# Engineering a nanobody interface with TcmP

The starting design was a 116-residue nanobody, modelled with all three complementarity-determining regions (CDRs) against the Three-Cys-motif partner protein TcmP from Chloroflexota. All structures and effects described here were computed, not measured by experiment.

Target sequence: MPKKDEVGFGKFTTLKIEILEKILGMHLAITQAVLKRRSYYKQSYRYIDVTAGKGYVPGSSMLGSPLVFIKASSSPNFAIPCNVDLFEKKEGNYQELISNFQTYSQQHAWQARNHVAFHLGKYEDLLPPLLPTVNSKELGLLFVDHSGDIPSFETINHVSQMRPRMEILIYIPARNIKRLYHRTNKSLADYMQEVSKKYWLIRKPVRWDNLEWTFLLGSNTDIFKNYKKIDFYRLDSSEAHAFFPKLNLTSKQRMEKVQPKLPNM

Starting nanobody: EVQLVESGGGLVQAGGSLGLSCSASGLTFEYSTMGWYRQAPGKQREFVARIMTDGDTKYADTVKGRFTISRDNAKNTVYLQMNSLKPEDTAVYYCSSEDYFLERYWGQGTLVTVSS

Predicted starting complex, target first:
């Protein structure tokens, strides 16, 4: 019998992409709503995927994150031009990514208003020099999925500092949280304080057997109400501590520690 | 164009109560953090209270327990209920918002005078 608050193995493997699609759809919809109200009619949306893979989940026909983005941004109600940067370090995966992305984008007529750039190499090396070359005021999302390793929080913080309007989404297997603590004596909360986002949300975990994973979402804007609908909670909430009692999460009920100081008025 | 319009200011005796409201237009209110600041004569503008989109609140220590911030997203309005007013609460009260683009906006202010 599955343990309390667990899913079956099949859903454990598919929920990552299903939840990612909901996150991307919500982020795109919010971005369009705010752009329409501000007369930013020439603004674009930027999606950065630092671990793009092949485009499909290995060994299946299930969409990977790059193709999920095409699907989400192809919604009939979405009209904002998108600029997409996809990073993959393995050459074989990179070549498959280009082919799969181009085929899927053609099926959706996606490139009529949207652009993609493919980057072969480590995102830690390629992304920092890219940031000065693109519009610093774009709204958008950085997606980080280090399934087998700890992400580069130095690079994530650099993006956060260079793009304060960009949200950051991180996929986190529970073992990576434990490895962070054992290797460094720093909790996840300590690392999040070193990244320059005002607000961090953590999602209710997905569990099967003794495995679990979640998403972290960082923003400088107040996004909590919308993402609560898909089971995100403030990182320092009692709910987050109840879900992850061994993560050494710090209470951050007042996540406005960077509350704006009044400028000289 | 973003506009924040305060109302409800006036003269009140110490120990009394006063309710302020701020009507917002030209911004995406449901994605905006709303707040109140005040500026007394000869002093810097100071934080009073803020309310997030989910209703989470924060207050300056000097007003905790006496002031209550609230919001009505359907009406694009934020409120400040001020109770147990003191002469040192005398100030121009400003509505403020920070939007999804991290831009901050201010109202023209409404004067609150608390007489002893």
């Amino acid at each position: 019998m599955p343990k309390k608050d667990e899913v079956g193995f099949g859903k454990f493997t598919t929920l990552k992409i299903e939840i990612l699609e909901k996150i991307l759809g919500m982020h795109l919809a919010i971005t369009q709503a705010v752009l329409k109200r501000r007369s930013y009619y020439k603004q674009s949306y930027r999606y950065i995927d630092v671990t793009a893979g092949k485009g499909y989940v290995p060994g299946s026909s299930m969409l990977g994150s790059p193709l999920v983005f095409i699907k989400a941004s192809s919604s009939p109600n979405f009209a904002i031009p998108c600029n997409v940067d996809l990073f993959e370090k393995k050459e074989g995966n990179y070549q498959e990514l280009i082919s799969n992305f181009q085929t899927y984008s053609q099926q959706h007529a996606w490139q009529a208003r949207n652009h993609v750039a493919f980057h072969l190499g480590k995102y830690e090396d390629l992304l920092p020099p890219l940031l000065p070359t693109v519009n610093s005021k774009e709204l958008g999302l950085l997606f980080v999925d280090h399934s087998g390793d700890i992400p580069s929080f130095e690079t994530i913080n650099h993006v956060s500092q260079m793009r304060p309007r960009m949200e950051i989404l991180i996929y986190i297997p529970a073992r990576n949280i434990k490895r962070l603590y054992h290797r460094t004596n720093k909790s996840l909360a300590d690392y999040m304080q070193e990244v320059s986002k005002k607000y961090w949300l953590i999602r209710k975990p997905v569990r099967w057997d003794n495995l679990e994973w979640t998403f972290l979402l960082g923003s400088n804007t107040d996004i909590f109400k919308n993402y609560k609908k898909i089971d995100f909670y403030r990182l320092d909430s009692s709910e987050a501590h109840a879900f992850f009692p061994k993560l050494n999460l710090t209470s951050k009920q007042r996540m406005e520690k960077v509350q704006p100081k009044l400028p000289n008025m | 164009e973003v506009q924040l319009v305060e109302s409800g200011g006036g003269l009140v005796q110490a120990g009394g109560s006063l309710g302020l409201s701020c009507s917002a237009s030209g911004l995406t209110f449901e994605y905006s953090t709303m707040g109140w600041y005040r500026q007394a004569p000869g002093k810097q503008r100071e934080f009073v209270a803020r309310i997030m989109t989910d209703g989470d609140t924060k207050y300056a220590d000097t007003v905790k327990g006496r002031f209550t911030i609230s919001r009505d997203n359907a009406k694009n309005t934020v409120y400040l209920q001020m109770n147990s007013l003191k002469p040192e609460d005398t100030a121009v009260y400003y509505c403020s918002s920070e939007d999804y683009f991290l831009e901050r906006y201010w109202g023209q202010g409404t004067l609150v005078t608390v007489s002893s």

Residues are numbered sequentially along each chain, without an antibody numbering scheme. The binder's CDR1 rested on the target helix bearing Ile30 and Val34, and CDR2 lay near target Asp222 and Arg234. CDR3 placed Tyr100 and Phe101 against a hydrophobic patch that included target Val34 and Leu139, while its acidic residues paired with target Arg38, Arg165 and Lys198. This design served as the first lead.

## CDR2 and the edges of the interface

The first mutant carried p.Met52Leu/p.Lys58Asn/p.Arg104Glu. Binder Met52 had rested against target Tyr199, Asp222 and Arg234, whereas Lys58 and Arg104 had no lasting contacts. With these edits, predicted binding worsened greatly, and no reliable pose emerged. A branched leucine may have fitted less well than flexible methionine, but the two charge changes could also have been responsible.

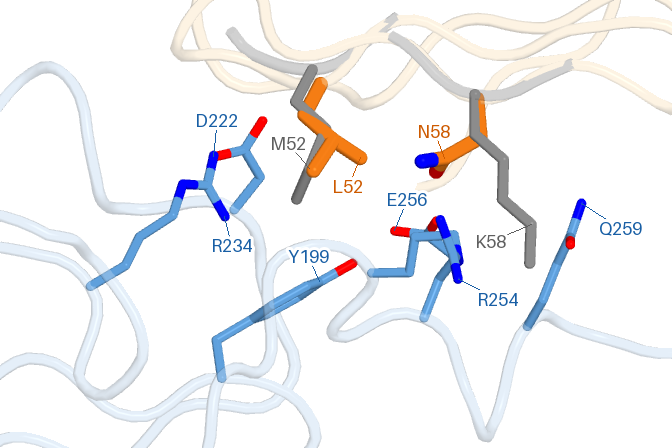
The edits p.Met52Leu/p.Lys58Asn are overlaid on the earlier pose near target Tyr199, Asp222 and Arg234, with old side chains gray, new ones orange and target residues blue. Each close-up shows one of several predicted models, with close polar atoms joined by dashes; the text goes by what most predictions agree on, which may be fewer bonds.

In p.Tyr31Phe/p.Arg50Lys, one edit removed the hydroxyl from a CDR1 ring lying on target Ile30 and Val34, and the other replaced a CDR2 arginine with no consistent partner. The computed effect on binding, judged against the current lead, was about neutral, and the edits were not kept. Binder Phe31 touched the same two residues, suggesting that the ring sufficed for this packing, while Lys50 stayed unengaged.

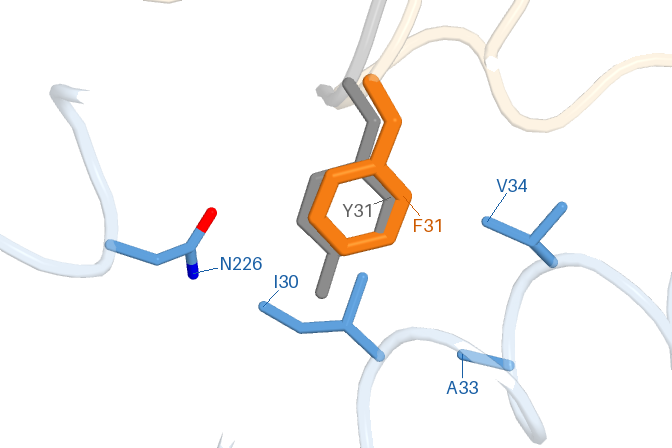
The edit p.Tyr31Phe is shown beside target Ile30, Ala33, Val34 and Asn226.

The pair p.Asp56Thr/p.Asp99Glu altered two binder acids: Asp56 had grazed target Arg234, and Asp99 had formed a salt bridge with target Arg38. This mutant showed sharply reduced predicted binding and could not be placed with confidence. One edit removed a charge and the other lengthened an acidic side chain, but their effects could not be separated.

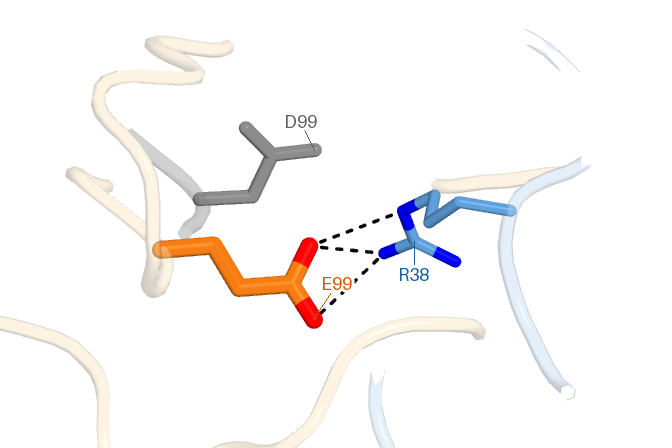
The edit p.Asp99Glu is shown with target Arg38.

Next, p.Tyr31Phe/p.Lys58Asn/p.Asp99Glu changed the ring on target Ile30 and Val34, the free CDR2 lysine and the partner of target Arg38. The complex was predicted to be much looser than with the current lead, and its geometry was uncertain. Each edit had appeared before, but never alone, so the cause remained open.

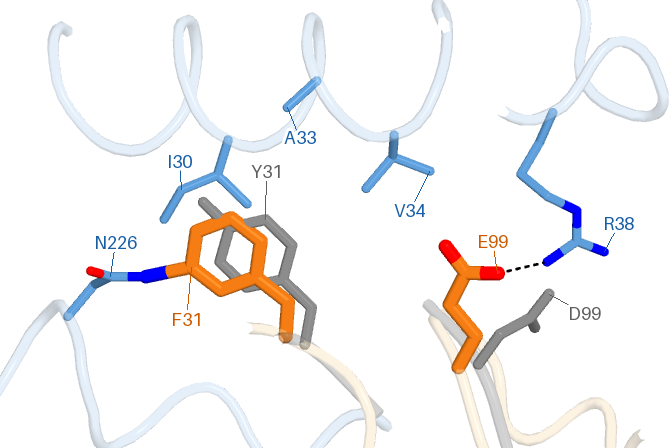
The edits p.Tyr31Phe/p.Asp99Glu are shown near target Ile30, Val34 and Arg38.

## The tip and base of CDR3

The mutant p.Phe101Tyr/p.Tyr105Asp changed two CDR3 rings. Binder Phe101 had nestled among target Val34, Leu35, Arg38, Leu139 and Arg165, with a backbone hydrogen bond to the last, while Tyr105 only brushed Arg38. The computed verdict on binding was far worse, with no dependable pose. Burying a hydroxyl among nonpolar groups may have been costly, although the new charge at position 105 was another candidate.

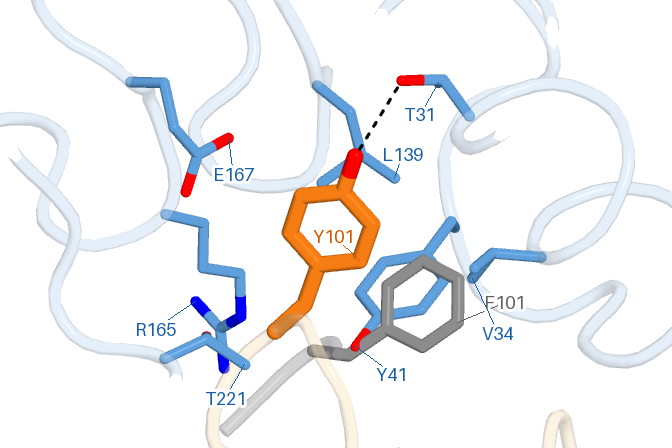
The edit p.Phe101Tyr is shown among target Val34, Leu139, Arg165 and Glu167.

The same two rings changed in p.Thr53Val/p.Phe101Arg/p.Tyr105Phe, along with Thr53 of CDR2, which had hydrogen-bonded to target Asp222. The predicted effect was a large reduction in binding, and the model settled on no clear arrangement. Valine lacks threonine's hydroxyl, and arginine would have brought positive charge near target Leu139 and Arg165, so either could have contributed.

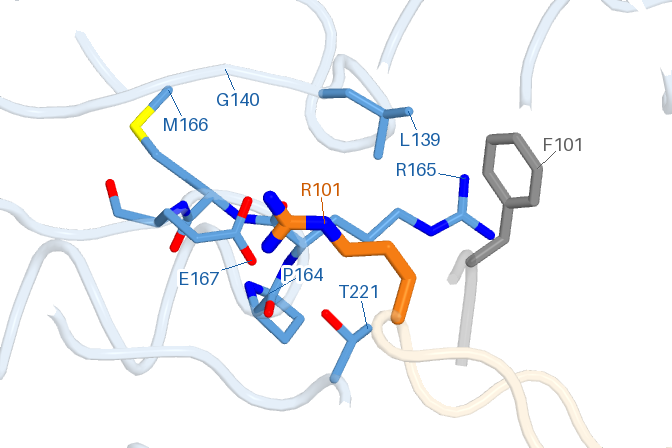
The edit p.Phe101Arg is overlaid on the earlier pose near target Leu139, Arg165 and Glu167.

The combination p.Arg50Lys/p.Asp99Glu/p.Tyr105Leu replaced the unengaged CDR2 arginine, the aspartate paired with target Arg38 and the tyrosine that skimmed that same residue. This mutant showed greatly improved predicted binding and became the current lead. Binder Glu99 kept the salt bridge and also reached target Val34, while Lys50 still lacked a steady partner and Leu105 remained marginal.

The whole pose shifted. In CDR2, Met52 left target Tyr199 and Asp222, and Thr53 lost its backbone hydrogen bond to Asp222. Binder Val2 met target Arg38, and binder Thr28 and Tyr31 engaged target Ala33. The longer glutamate may have suited this arrangement, but it had also appeared in two poorly ranked mutants, so the gain could be assigned only to the combination.

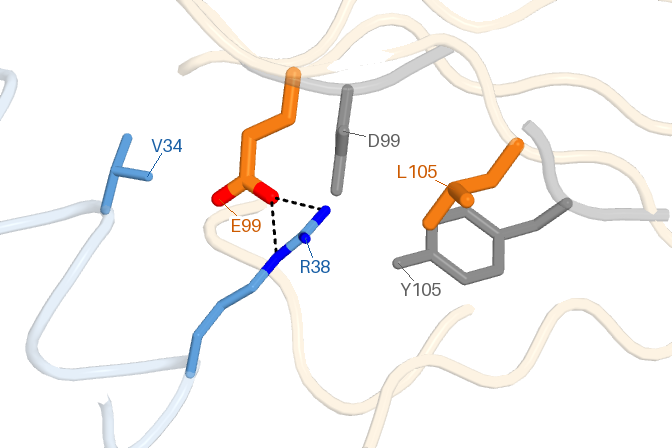
The edits p.Asp99Glu/p.Tyr105Leu are shown with target Val34 and Arg38.

## The helical face around target Val34

The edits p.Thr28Asp/p.Tyr31Leu/p.Leu102Gly were made on this new background. Binder Thr28 had touched target Ala33, Val34 and Arg37 and hydrogen-bonded to the Ala33 backbone. Binder Tyr31 had covered target Ile30, Ala33 and Val34, and Leu102 had lain against target Val34, Arg38, Leu139 and Arg165. The complex was expected to be far looser than with the current lead, and no trustworthy pose was found. Lost packing around target Val34, which all three residues had shared, was a plausible cause.

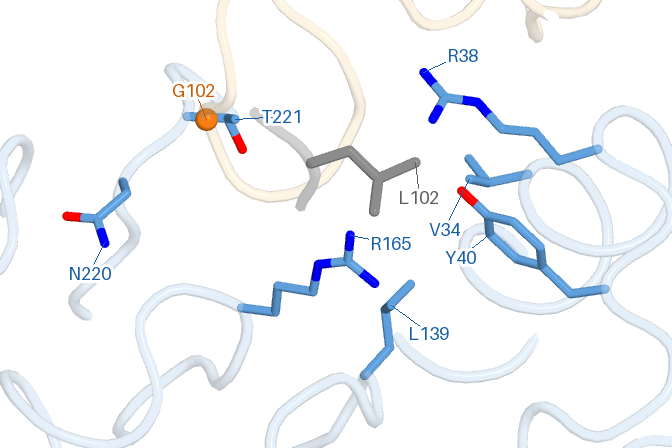
The edit p.Leu102Gly is overlaid on the earlier pose near target Val34, Arg38, Leu139 and Arg165.

A related mutant, p.Thr28Asp/p.Glu99Asp/p.Leu102Gly, repeated two of those edits and shortened the acid that touched target Val34 and Arg38. Predicted binding again worsened greatly, leaving the placement unresolved. Keeping binder Tyr31 was therefore not enough. The shared edits were reasonable suspects, since glycine removes leucine's packing surface and aspartate lacks threonine's hydrogen-bond donor.

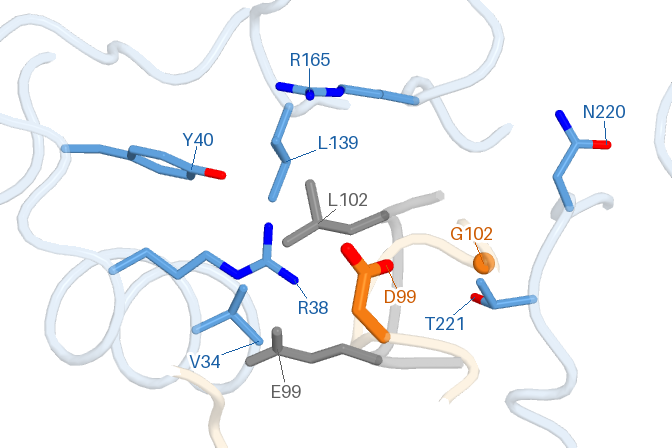
The edits p.Glu99Asp/p.Leu102Gly are overlaid on the earlier pose near target Val34, Arg38 and Leu139.

In p.Tyr31Lys/p.Tyr100Arg/p.Leu105Gly, both binder tyrosines had contacted target Ile30. Tyr100 had also leaned on target Ile223 and hydrogen-bonded to Asn226, whereas binder Leu105 hardly reached target Arg38. Judged against the current lead, the effect was a steep fall in computed binding, without a credible pose. Two positive side chains probably made poor substitutes for rings on this nonpolar surface, and glycine may have loosened the loop's base.

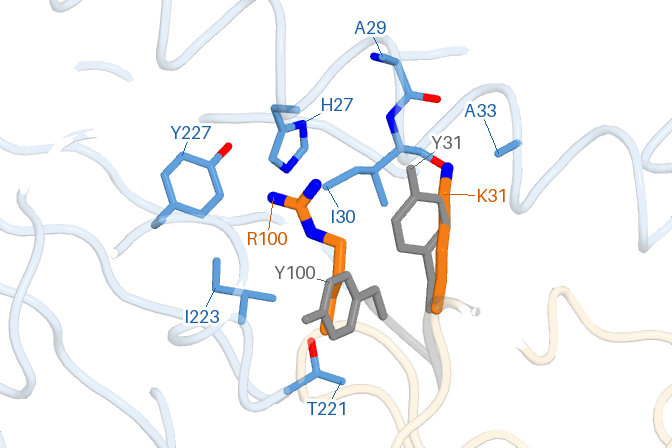
The edits p.Tyr31Lys/p.Tyr100Arg are overlaid on the earlier pose near target Ile30, Ala33 and Ile223.

The pair p.Tyr31Phe/p.Arg104Thr changed the ring on target Ile30, Ala33 and Val34, together with a CDR3 arginine that had no stable contact. This mutant showed improved predicted binding and became the current lead. Binder Phe31 retained target Ile30 and Val34, and Thr104 made no regular contact. Elsewhere, binder Lys50 gained a hydrogen bond to target Tyr199, and Thr53 met target Lys225. However, binder Thr28 lost its hydrogen bond to target Ala33, and Asp54 gave up a salt bridge with target Lys225 and approached the like-charged Asp222. These mixed changes did not clearly explain the gain.

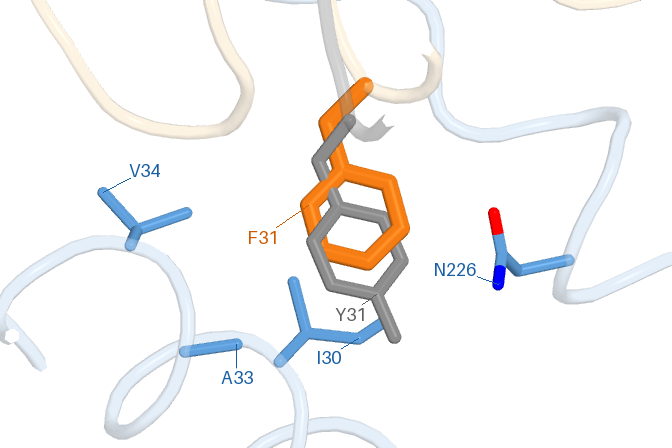
The edit p.Tyr31Phe is shown with target Ile30, Ala33, Val34 and Asn226.

## The charged rim and the hydrophobic centre

The mutant p.Thr53Glu/p.Asp56Glu/p.Leu102Phe enlarged three binder residues. Thr53 had touched target Lys225, Asp56 had formed a salt bridge with target Arg234, and Leu102 had fitted among target Val34, Arg38, Tyr41 and Leu139. The modelled complex was likely much looser than with the current lead and had no well-defined pose. The phenyl ring may have been too bulky, or the added acid may have been repelled by target Asp222.

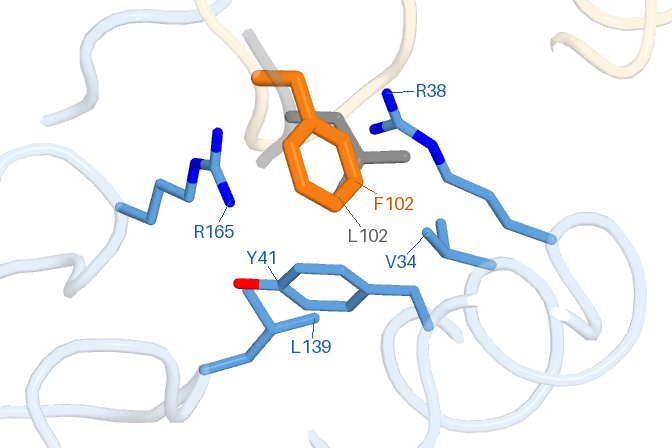
The edit p.Leu102Phe is shown among target Val34, Arg38, Tyr41, Leu139 and Arg165.

The edits p.Glu98Ala/p.Glu99Asp affected the binder's salt bridges to target Lys198 and Arg38, respectively. The predicted verdict on binding was much worse, and the nanobody could not be positioned reliably. Alanine cannot form the first bridge, and aspartate may have been too short for the second in the shifted pose, although it had reached in the starting design.

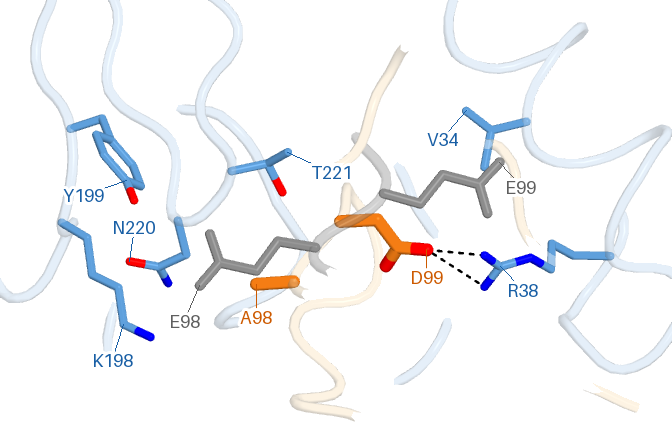
The edits p.Glu98Ala/p.Glu99Asp are shown near target Val34, Arg38 and Lys198.

In p.Phe31Trp/p.Phe101His/p.Leu102Met, three hydrophobic binder residues changed. Phe31 had covered target Ile30 and Val34, and Leu102 had touched target Val34, Arg38, Tyr41 and Leu139. Phe101 had been surrounded by target His27, Ile30, Thr31, Leu139, Glu167 and Ile223. The computed effect was a large reduction in binding relative to the current lead.

Binder Trp31 now touched target Ile30 and Ala33, and Met102 kept only target Arg38 and Tyr41. His101 hydrogen-bonded to target Glu167 and the Arg165 backbone but no longer reached His27, Ile30, Thr31 or Ile223. The polar contacts apparently did not compensate for the packing lost across the three positions.

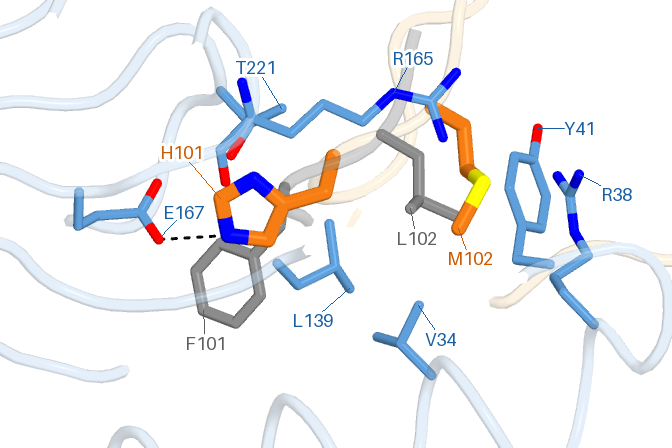
The edits p.Phe101His/p.Leu102Met are shown among target Arg38, Tyr41, Leu139, Arg165 and Glu167.

## The interface as a whole

The best design carried p.Tyr31Phe/p.Arg50Lys/p.Asp99Glu/p.Arg104Thr/p.Tyr105Leu. It was predicted to bind far better than the starting nanobody, through a confidently modelled interface.

Final nanobody: EVQLVESGGGLVQAGGSLGLSCSASGLTFEFSTMGWYRQAPGKQREFVAKIMTDGDTKYADTVKGRFTISRDNAKNTVYLQMNSLKPEDTAVYYCSSEEYFLETLWGQGTLVTVSS

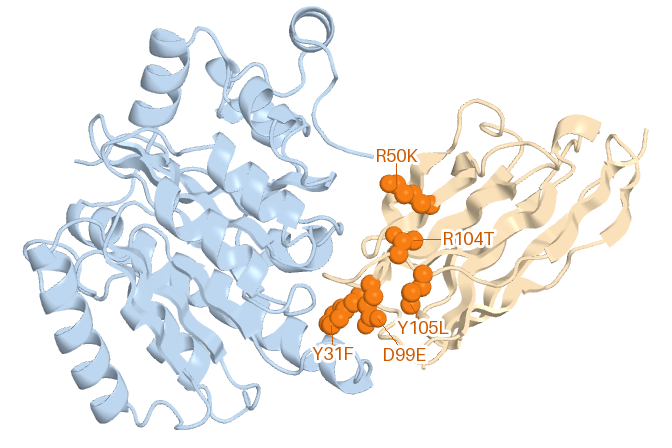
The whole final complex is shown with the target pale blue, the binder pale orange and the side chains that differ from the start as orange spheres.

The predictions favored a hydrophobic centre, with binder Phe31, Tyr100, Phe101 and Leu102 covering target Ile30, Val34, Leu139 and Ile223. Backbone hydrogen bonds to target Arg165 and Thr221 accompanied this packing. Around it, they favored binder acids facing target bases: Asp54 and Asp56 with Arg234, Glu98 with Lys198, Glu99 with Arg38, and Glu103 with Lys137.

They disfavored mutants that put charge, added polarity, extra bulk or glycine into the centre, or that removed rim acids. Because every mutant combined edits, these preferences remained inferences. Both predicted gains came from pairing a conservative edit at a contact with changes at the periphery, while leaving binder residues 100 to 102 intact.